# A nanobody against a DUF4276 family protein

The target, a DUF4276 family protein from Gammaproteobacteria: MNLYFLVEGETERKVYEKWVQYQFPHLKLVERIKDIQSNSYYIVSGGGIPAIIDRIENAFKEIKYHGIFDHFLICLDSEQLPYAVSFRRIADKILEIQNKIDKKHSFKTHIIMQHCCIETWFLGHQKMLRRNLTNSELIKYKKFYDVSQFDPELMEYPPGYLTKASFHLRYLQEMLKEHNMDNKNRQMIYTKNNPFIVIKDAHYLNALKERCETTTHLSSLKYLLDIWHDFGHKV

The starting nanobody: QVQLQESGGGLVQAGGSLRLSCKASGITVSSYIMTWYRQAPGKERELVALISKKGERWTVDSVKGRFTISRDNVQNTVYLEMNNLKPEDTAVYYCNAFPERGLPQYWGQGTQVTVSS

Predicted starting complex, target first:
């Protein structure tokens, strides 16, 4: 099985690199598309919208040229738009490209909408938000919206933030900071350039899977996990 | 056999109202992302309104506050309520059913809406 990932930025590239490794330990990451063989995956970052939309067509051409990929996964933030709107816009672009390039191909295309951003998914780690908080900003965030009880994908943002994504990032940073202070770890802070704290091992992903299995929360992540489940059950 | 049948289009004066209907057969509308598109002469088809499987509603900014999408699961029908119609709303309106995964999407035949000044 050969996978091609088109992701928004370097955060997603690092996250999907590790998550695919944890989910499919038999797949090998290749850094150059020409080195792709059997049981491999390739990840390229396309930048945000609108730049990534232009790269979808180039990725289609590249996948068809090599002819050995089974799945094309396009991973994007929904940001300020509703999930279904963002999904529909990308689906329309893919259909436009497919009509232009010839519909006959042997690979399947999957749209993965990270609703509203990838940090929203990380807020779903239920045990990471402690019961007894000392961080004054985190106490305010929890009172505004308790991500341990309510679906992070439904969280809006309070006055003082420009976007849902900026608030979700700040909430995640304070949540992880509070947790790490008790573990005597040095200041390992989540940033978009350094997501290591959430991908250092499989435990974070497994906690998110549990949230998806025991609740109706994180439905956009569950969509991805269901696709990956189907990959694991094909011979 | 899957069929989406639009109705309720026609000629209306500016400021008037219309209600479009999309009756589905062969599918259950609550299992799909249901959308209304429109296409004016010489223009590309644009997304106007959407209702998700969970019932979340959305409209494009140009019709916000004037158009409302709704769904009746008993009648298996999707509606577009159009109020305060303007000449720029003149187009063929299409109903669409989109499954997200594993199934084909379906289109209706379209219904003409014409708004006169």
């Amino acid at each position: 099985m050969n996978l091609y990932f088109l992701v928004e930025g370097e955060t997603e590239r690092k996250v999907y690199e590790k998550w695919v490794q944890y989910q499919f330990p038999h797949l090998k990451l290749v850094e150059r598309i020409k080195d792709i063989q059997s049981n491999s995956y390739y990840i390229v970052s396309g930048g945000g919208i609108p730049a990534i939309i232009d790269r979808i067509e180039n990725a289609f051409k590249e996948i068809k040229y090599h002819g050995i990929f089974d799945h094309f996964l396009i991973c994007l933030d929904s940001e300020q738009l509703p999930y279904a709107v963002s999904f529909r816009r990308i689906a329309d672009k893919i259909l436009e490209i497919q009509n232009k390039i010839d519909k006959k191909h042997s690979f399947k295309t999957h749209i993965i909408m990270q609703h509203c951003c990838i940090e929203t998914w990380f807020l779903g780690h239920q045990k990471m938000l402690r019961r007894n908080l000392t961080n004054s900003e985190l106490i305010k965030y929890k009172k505004f919206y308790d991500v341990s009880q309510f679906d992070p994908e439904l969280m809006e943002y309070p006055p003082g933030y420009l976007t849902k994504a900026s608030f979700h990032l700040r909430y995640l940073q304070e949540m992880l900071k509070e947790h790490n202070m008790d573990n005597k770890n040095r200041q390992m802070i989540y940033t978009k350039n350094n997501p290591f704290i959430v991908i250092k091992d499989a435990h974070y992903l497994n906690a998110l899977k549990e949230r998806c299995e025991t609740t109706t929360h994180l439905s956009s992540l569950k969509y991805l996990l269901d696709i990956w489940h189907d990959f694991g059950h094909k011979v | 056999q899957v069929q989406l049948q639009e109705s309720g289009g026609g000629l209306v004066q500016a400021g008037g109202s219309l209600r479009l209907s999309c009756k589905a057969s062969g599918i259950t509308v609550s299992s799909y992302i249901m959308t209304w598109y429109r296409q004016a002469p010489g223009k590309e088809r644009e997304l106007v309104a959407l209702i998700s499987k969970k019932g979340e509603r959305w409209t494009v900014d140009s019709v916000k506050g004037r158009f409302t999408i709704s769904r009746d699961n008993v009648q298996n029908t999707v509606y577009l309520e159009m109020n305060n119609l303007k000449p720029e709303d003149t187009a063929v309106y299409y109903c669409n059913a989109f499954p997200e995964r594993g199934l084909p999407q379906y289109w209706g035949q379209g219904t003409q809406v014409t708004v006169s000044s």

The site is mostly helical. One target helix presents Ala84, Val85, Phe87, Arg88 and Asp92; Tyr223 and Asp230 lie on another, and a strand contributes Thr109 and Ile111. The nanobody meets this surface with its three CDR loops and framework Tyr37. Its residues are numbered sequentially, not by an antibody scheme.

All structures and outcomes here are computed predictions, untested by experiment. Each mutant is made from, and compared with, the parent: the best nanobody so far.

## 1. Leu50Tyr + Trp58Leu + Arg101Glu

Predicted affinity falls sharply. In the parent, Leu50 and Trp58 of CDR2 together cover target Pro82, Ala84, Val85 and Arg88, while Arg101 of CDR3 pairs with target Asp230. The mutant cannot be placed reliably, so repulsion between the new glutamate and Asp230 is only a possibility.

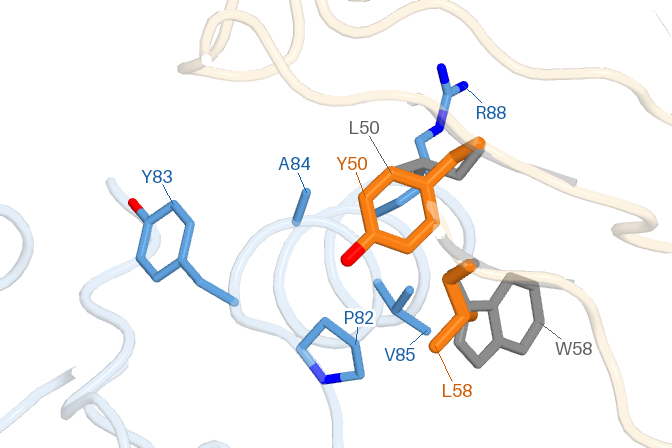
Leu50Tyr + Trp58Leu overlaid on the parent's pose, with old side chains gray, new ones orange, and target residues, including Pro82, Val85 and Arg88, blue. Here and below, any dashes link polar atoms that lie close in one sampled model; only those that persist from model to model count as bonds in the text.

## 2. Phe98Leu + Gly102Ser

This mutant is a much better predicted binder and becomes the parent. In CDR3, Leu98 keeps phenylalanine's contacts with target Phe87 and Arg88 but releases Ala91; position 102 makes no lasting contact either way. Nanobody Leu47 now reaches target Arg88, and Gln105 reaches target Leu95. The smaller leucine may let the surfaces settle together, though serine could also reshape the loop.

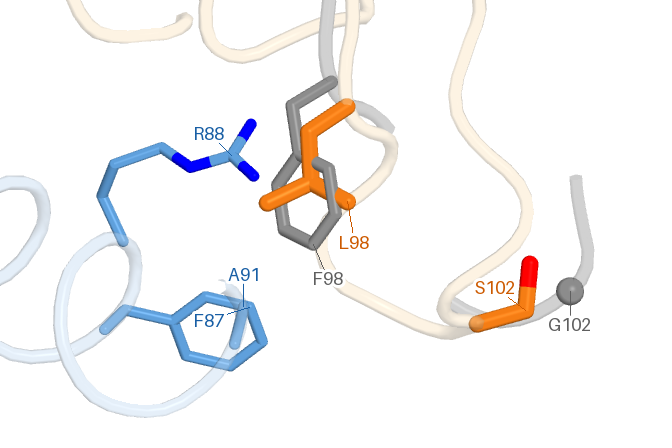
Phe98Leu + Gly102Ser with target Phe87, Arg88 and Ala91.

## 3. Arg101Ile + Leu103Thr

Predicted affinity falls. Ile101 still touches target Tyr223 but lacks arginine's contact with Ile227 and its salt bridge to Asp230. Thr103 gives up leucine's packing against target Ile94 and Thr109, and nanobody Glu100 leaves target Phe87. Lost charge pairing and lost nonpolar contact may both contribute.

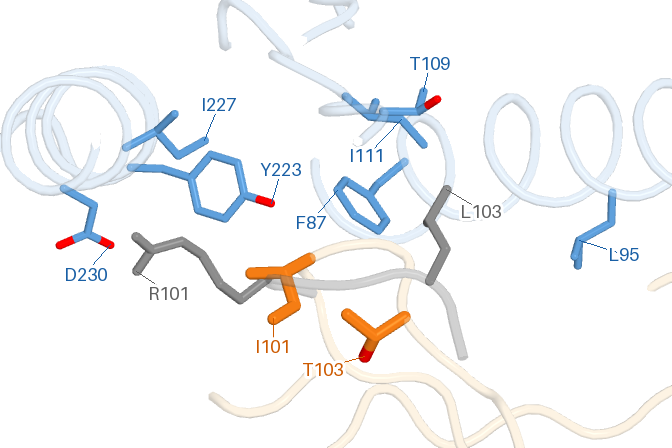
Arg101Ile + Leu103Thr with target Thr109, Tyr223, Ile227 and Asp230.

## 4. Lys53Thr + Glu100Met

Predicted affinity rises, and both mutations are kept. Met100 preserves glutamate's contact with target Phe87 and the backbone hydrogen bond to Tyr223, while adding packing against Tyr83 and Tyr223. A flexible nonpolar chain plausibly suits these aromatic rings better than a carboxylate. Position 53 in CDR2 has no stable contact before or after, though its effect is not isolated. Nanobody Leu98 gains target Ala91, while Ile33 loses target Ala84.

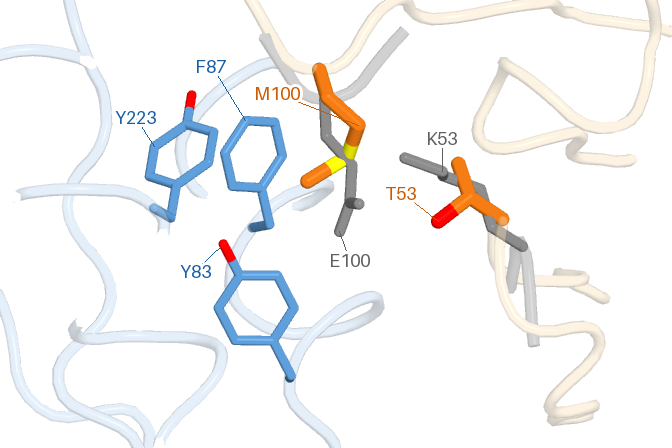
Glu100Met + Lys53Thr with target Tyr83, Phe87 and Tyr223.

## 5. Arg101Leu + Leu103Phe

The result is a far poorer predicted binder. Phe103 keeps target Thr109 and exchanges Ile94 for Ala91, Leu95 and Ile111. Leu101 retains target Tyr223 but loses Ile227 and the Asp230 salt bridge. Broader packing apparently cannot replace the arginine, or the bulky ring brings a cost of its own.

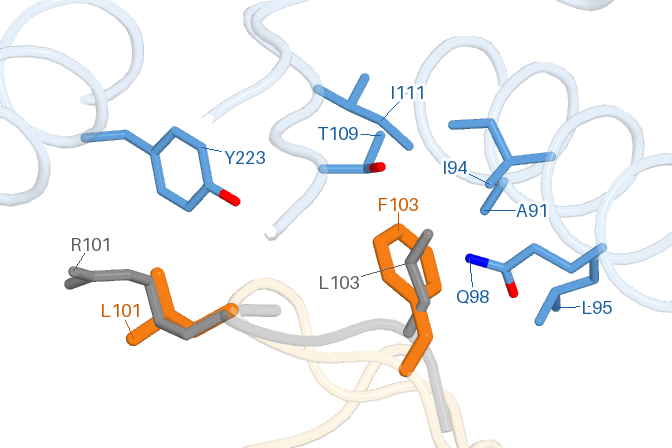
Leu103Phe + Arg101Leu with target Ala91, Leu95, Ile111 and Tyr223.

## 6. Leu98Arg + Leu103Thr

Predicted affinity falls steeply. The parent's Leu98 lies against target Phe87, Arg88 and Ala91, and its Leu103 against target Ile94 and Thr109. A positive charge beside Arg88 and a shorter chain at 103 could both be unfavorable, but no dependable pose emerges to support this.

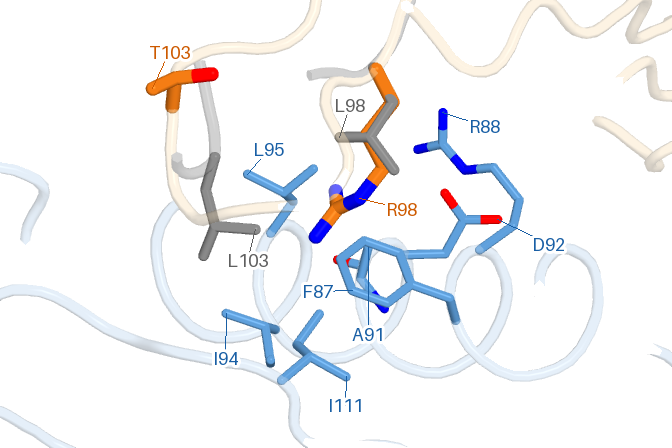
Leu98Arg + Leu103Thr overlaid on the parent's pose, with target Phe87, Arg88 and Ile94.

## 7. Arg57Pro + Pro99Ala + Pro104Arg

The mutant is a better predicted binder and replaces the parent. None of the new residues, in CDR2 or CDR3, holds a steady contact; among the old ones, only Pro99 grazes target Phe87. Elsewhere, nanobody Leu103 gains target Phe87 and Ile111, Tyr37 adds packing against target Arg88, and Leu98 loses target Ala91. Because proline restricts the backbone, an indirect effect on loop shape is plausible, though no single mutation can be credited.

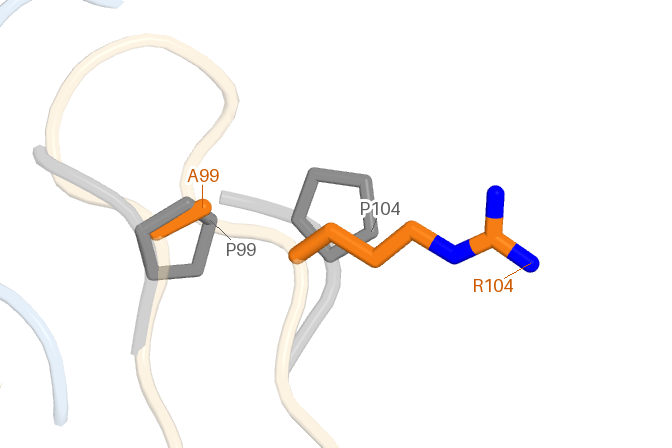
Pro99Ala + Pro104Arg, with no target residue near enough to draw.

## 8. Ile33Ala + Asn96Gln + Leu98Glu

Predicted affinity falls greatly. Glu98 forms a salt bridge with target Arg88, but nanobody positions 96 and 105 lose their hydrogen bonds to that arginine. Neither Glu98 nor Ala33, in CDR1, retains contact with target Phe87. Nanobody Lys54 and Gln105 also release target Ser219 and Leu95, respectively. The new ion pair seems a poor exchange for this network.

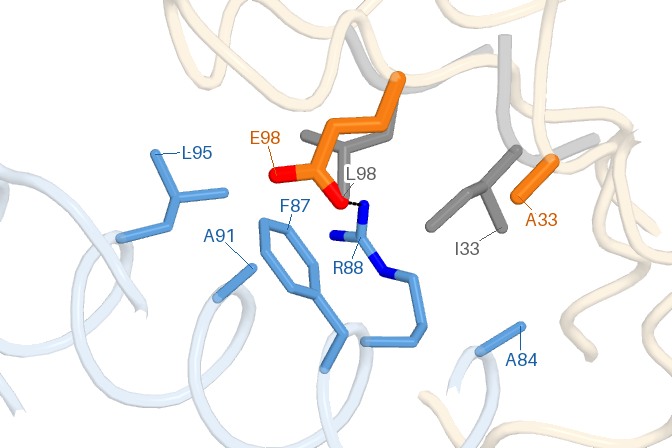
Leu98Glu + Ile33Ala with target Ala84, Phe87 and Arg88.

## 9. Leu50Tyr + Met100Gln

This pair gives a much poorer predicted binder. Tyr50 keeps target Ala84 and Val85 but trades Arg88 for Pro82. Gln100 stays against target Phe87 and Tyr223, with a hydrogen bond to Tyr83 replacing methionine's packing there. Either the altered fit at 50 or the added polarity at 100 could be responsible.

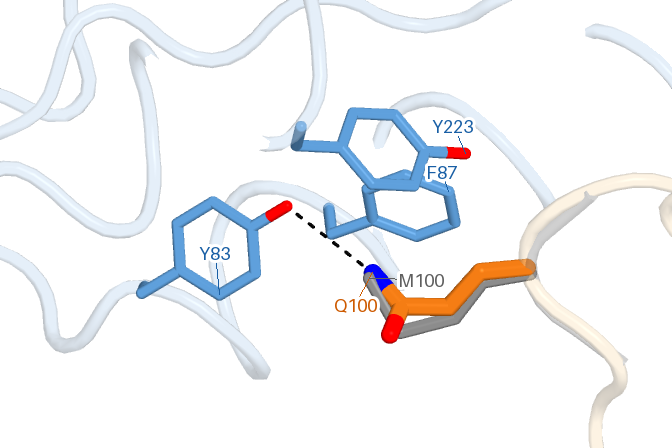
Met100Gln with target Tyr83, Phe87 and Tyr223.

## 10. Ser52Tyr + Leu103Lys

Predicted affinity falls. In CDR2, Tyr52 rests on target Ala84, which serine only brushes. Lys103 keeps target Thr109 and Ile111 and hydrogen-bonds to the Thr109 backbone, but loses Phe87 and Ile94. The framework gains some packing, while nanobody Gln105 leaves target Leu95. Poorer coverage of these nonpolar residues may outweigh the gains.

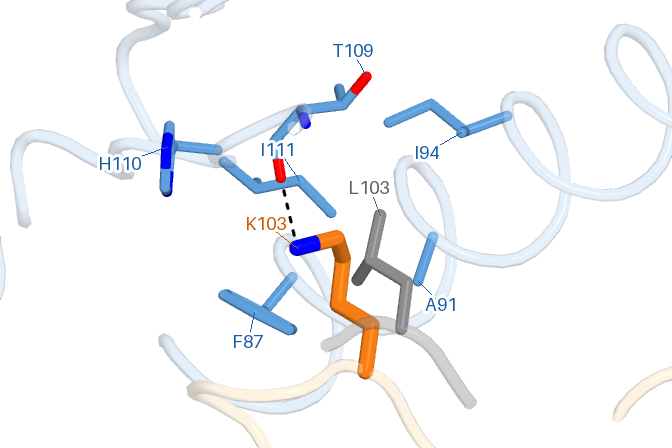
Leu103Lys with target Phe87, Ile94, Thr109 and Ile111.

## 11. Leu50Lys + Leu98Ser

A large fall in predicted affinity accompanies a different pose. The parent's leucines cover the target helix around Arg88. Lys50 instead meets target Thr216, Ser219 and Lys222, and Ser98 hydrogen-bonds to target Asp226. The shift suggests that nonpolar side chains here help hold the original orientation.

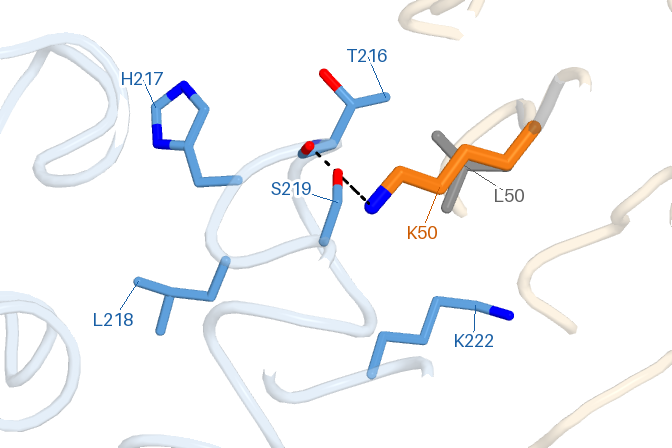
Leu50Lys, with the parent overlaid on the new pose beside target Thr216, Ser219 and Lys222.

## 12. Leu50Phe + Arg101Asn

This mutant is a far poorer predicted binder. Phe50 holds target Ala84 and Val85 but loses Arg88. The short, neutral Asn101 only skims target Tyr223 and lacks arginine's contacts with Ile227 and Asp230. Both losses could matter.

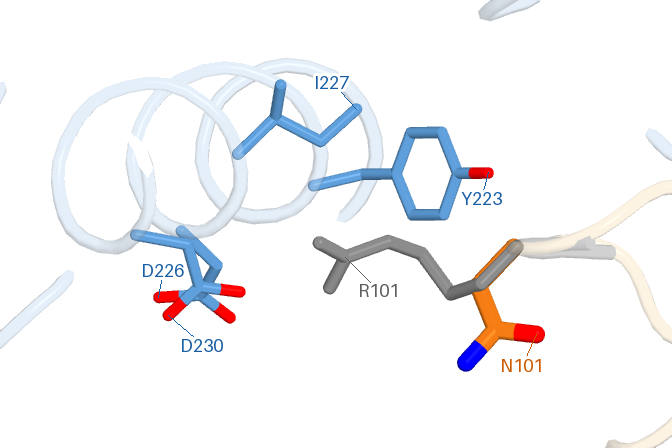
Arg101Asn with target Tyr223, Asp226, Ile227 and Asp230.

## 13. Trp58Thr + Leu98Asp

Predicted affinity falls sharply. The mutations remove the ring that covers target Pro82 and Val85 and replace the leucine against Phe87 and Arg88 with a short carboxylate. Lost nonpolar burial is a reasonable guess, but the mutant's placement is too uncertain to assign contacts.

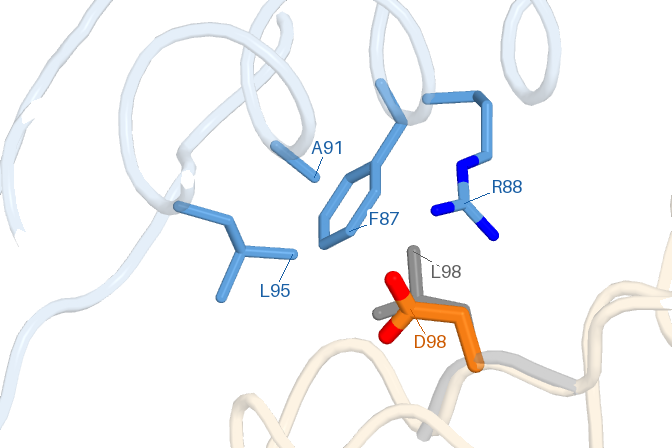
Leu98Asp overlaid on the parent's pose, with target Phe87, Arg88, Ala91 and Leu95.

## 14. Leu50Pro + Leu98Val

The outcome is a much poorer predicted binder. Pro50 loses target Arg88 and Val98 loses target Phe87. Nanobody Ile33 picks up target Ala84 and Arg88, and Gln105 hydrogen-bonds to target Asp92, without compensating. Both replacements are nonpolar, suggesting that reach and shape also matter; proline may additionally distort the backbone.

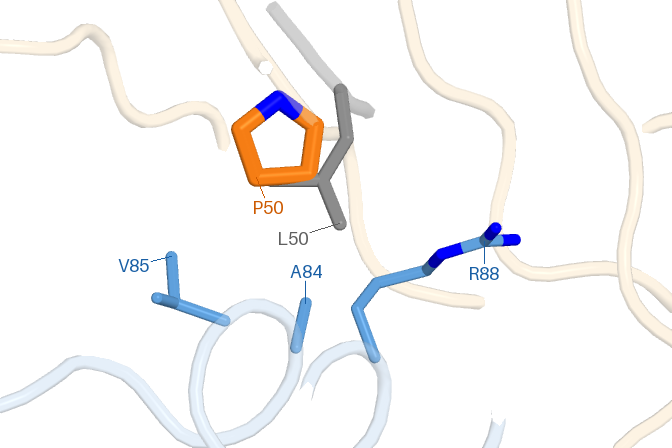
Leu50Pro with target Ala84, Val85 and Arg88.

## 15. Leu50Phe + Trp58Phe

Predicted affinity falls by a wide margin. Phe50 again misses target Arg88, and Phe58, smaller than tryptophan, keeps target Val85 but not Pro82. Nanobody Thr35 gains a hydrogen bond to target Arg88, while Leu98 loses target Phe87. Even these conservative substitutions appear to disturb the fit.

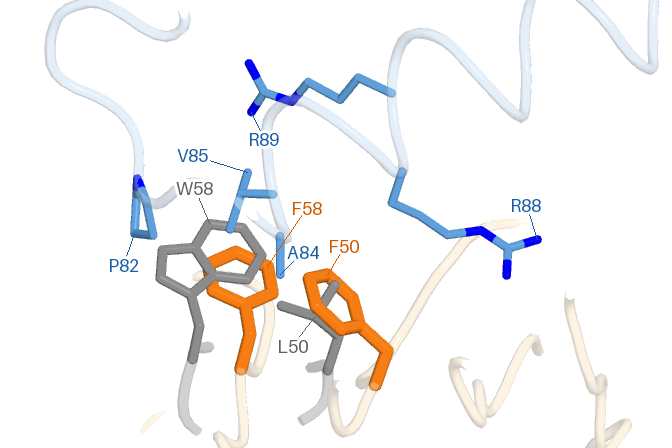
Leu50Phe + Trp58Phe with target Pro82, Ala84, Val85 and Arg88.

## What the target favors

The best design is mutant 7, a far better predicted binder than the start, with a confidently modelled interface. It carries Lys53Thr + Arg57Pro + Phe98Leu + Pro99Ala + Glu100Met + Gly102Ser + Pro104Arg.

Its sequence: QVQLQESGGGLVQAGGSLRLSCKASGITVSSYIMTWYRQAPGKERELVALISTKGEPWTVDSVKGRFTISRDNVQNTVYLEMNNLKPEDTAVYYCNALAMRSLRQYWGQGTQVTVSS

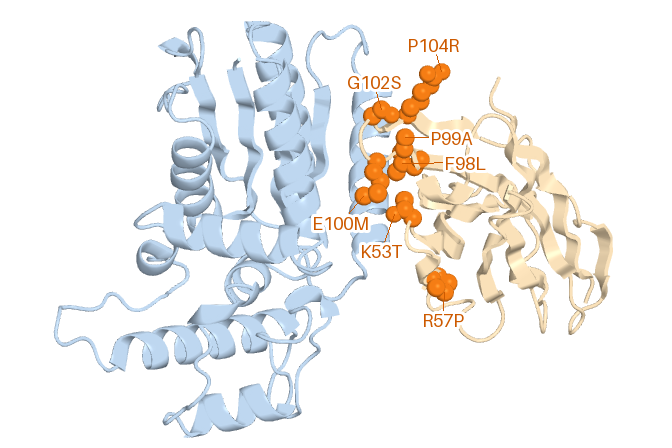
The final complex, with the target pale blue, the nanobody pale orange, and side chains that differ from the start as orange spheres.

The predictions favor well-fitted nonpolar side chains around target Phe87: leucine at nanobody position 98, methionine at 100 reaching target Tyr83 and Tyr223, and leucine at 103 reaching target Ile94 and Ile111. Nanobody Leu50 and Trp58 cover the neighboring patch around target Val85. Polar contacts complete the interface: nanobody Tyr37, Asn96 and Gln105 hydrogen-bond to target Arg88, Lys54 bonds to target Ser219, and Arg101 supplies a positive partner for target Asp230.

The predictions disfavor removing that arginine, placing aromatic rings, proline or lysine at 50, shrinking Trp58 or Leu98, and putting polar or charged side chains at 98, 100 or 103. Because every mutation is tested in combination, each preference remains an inference. Together they suggest that added contacts at this site seldom repay the loss of existing packing and charge pairing.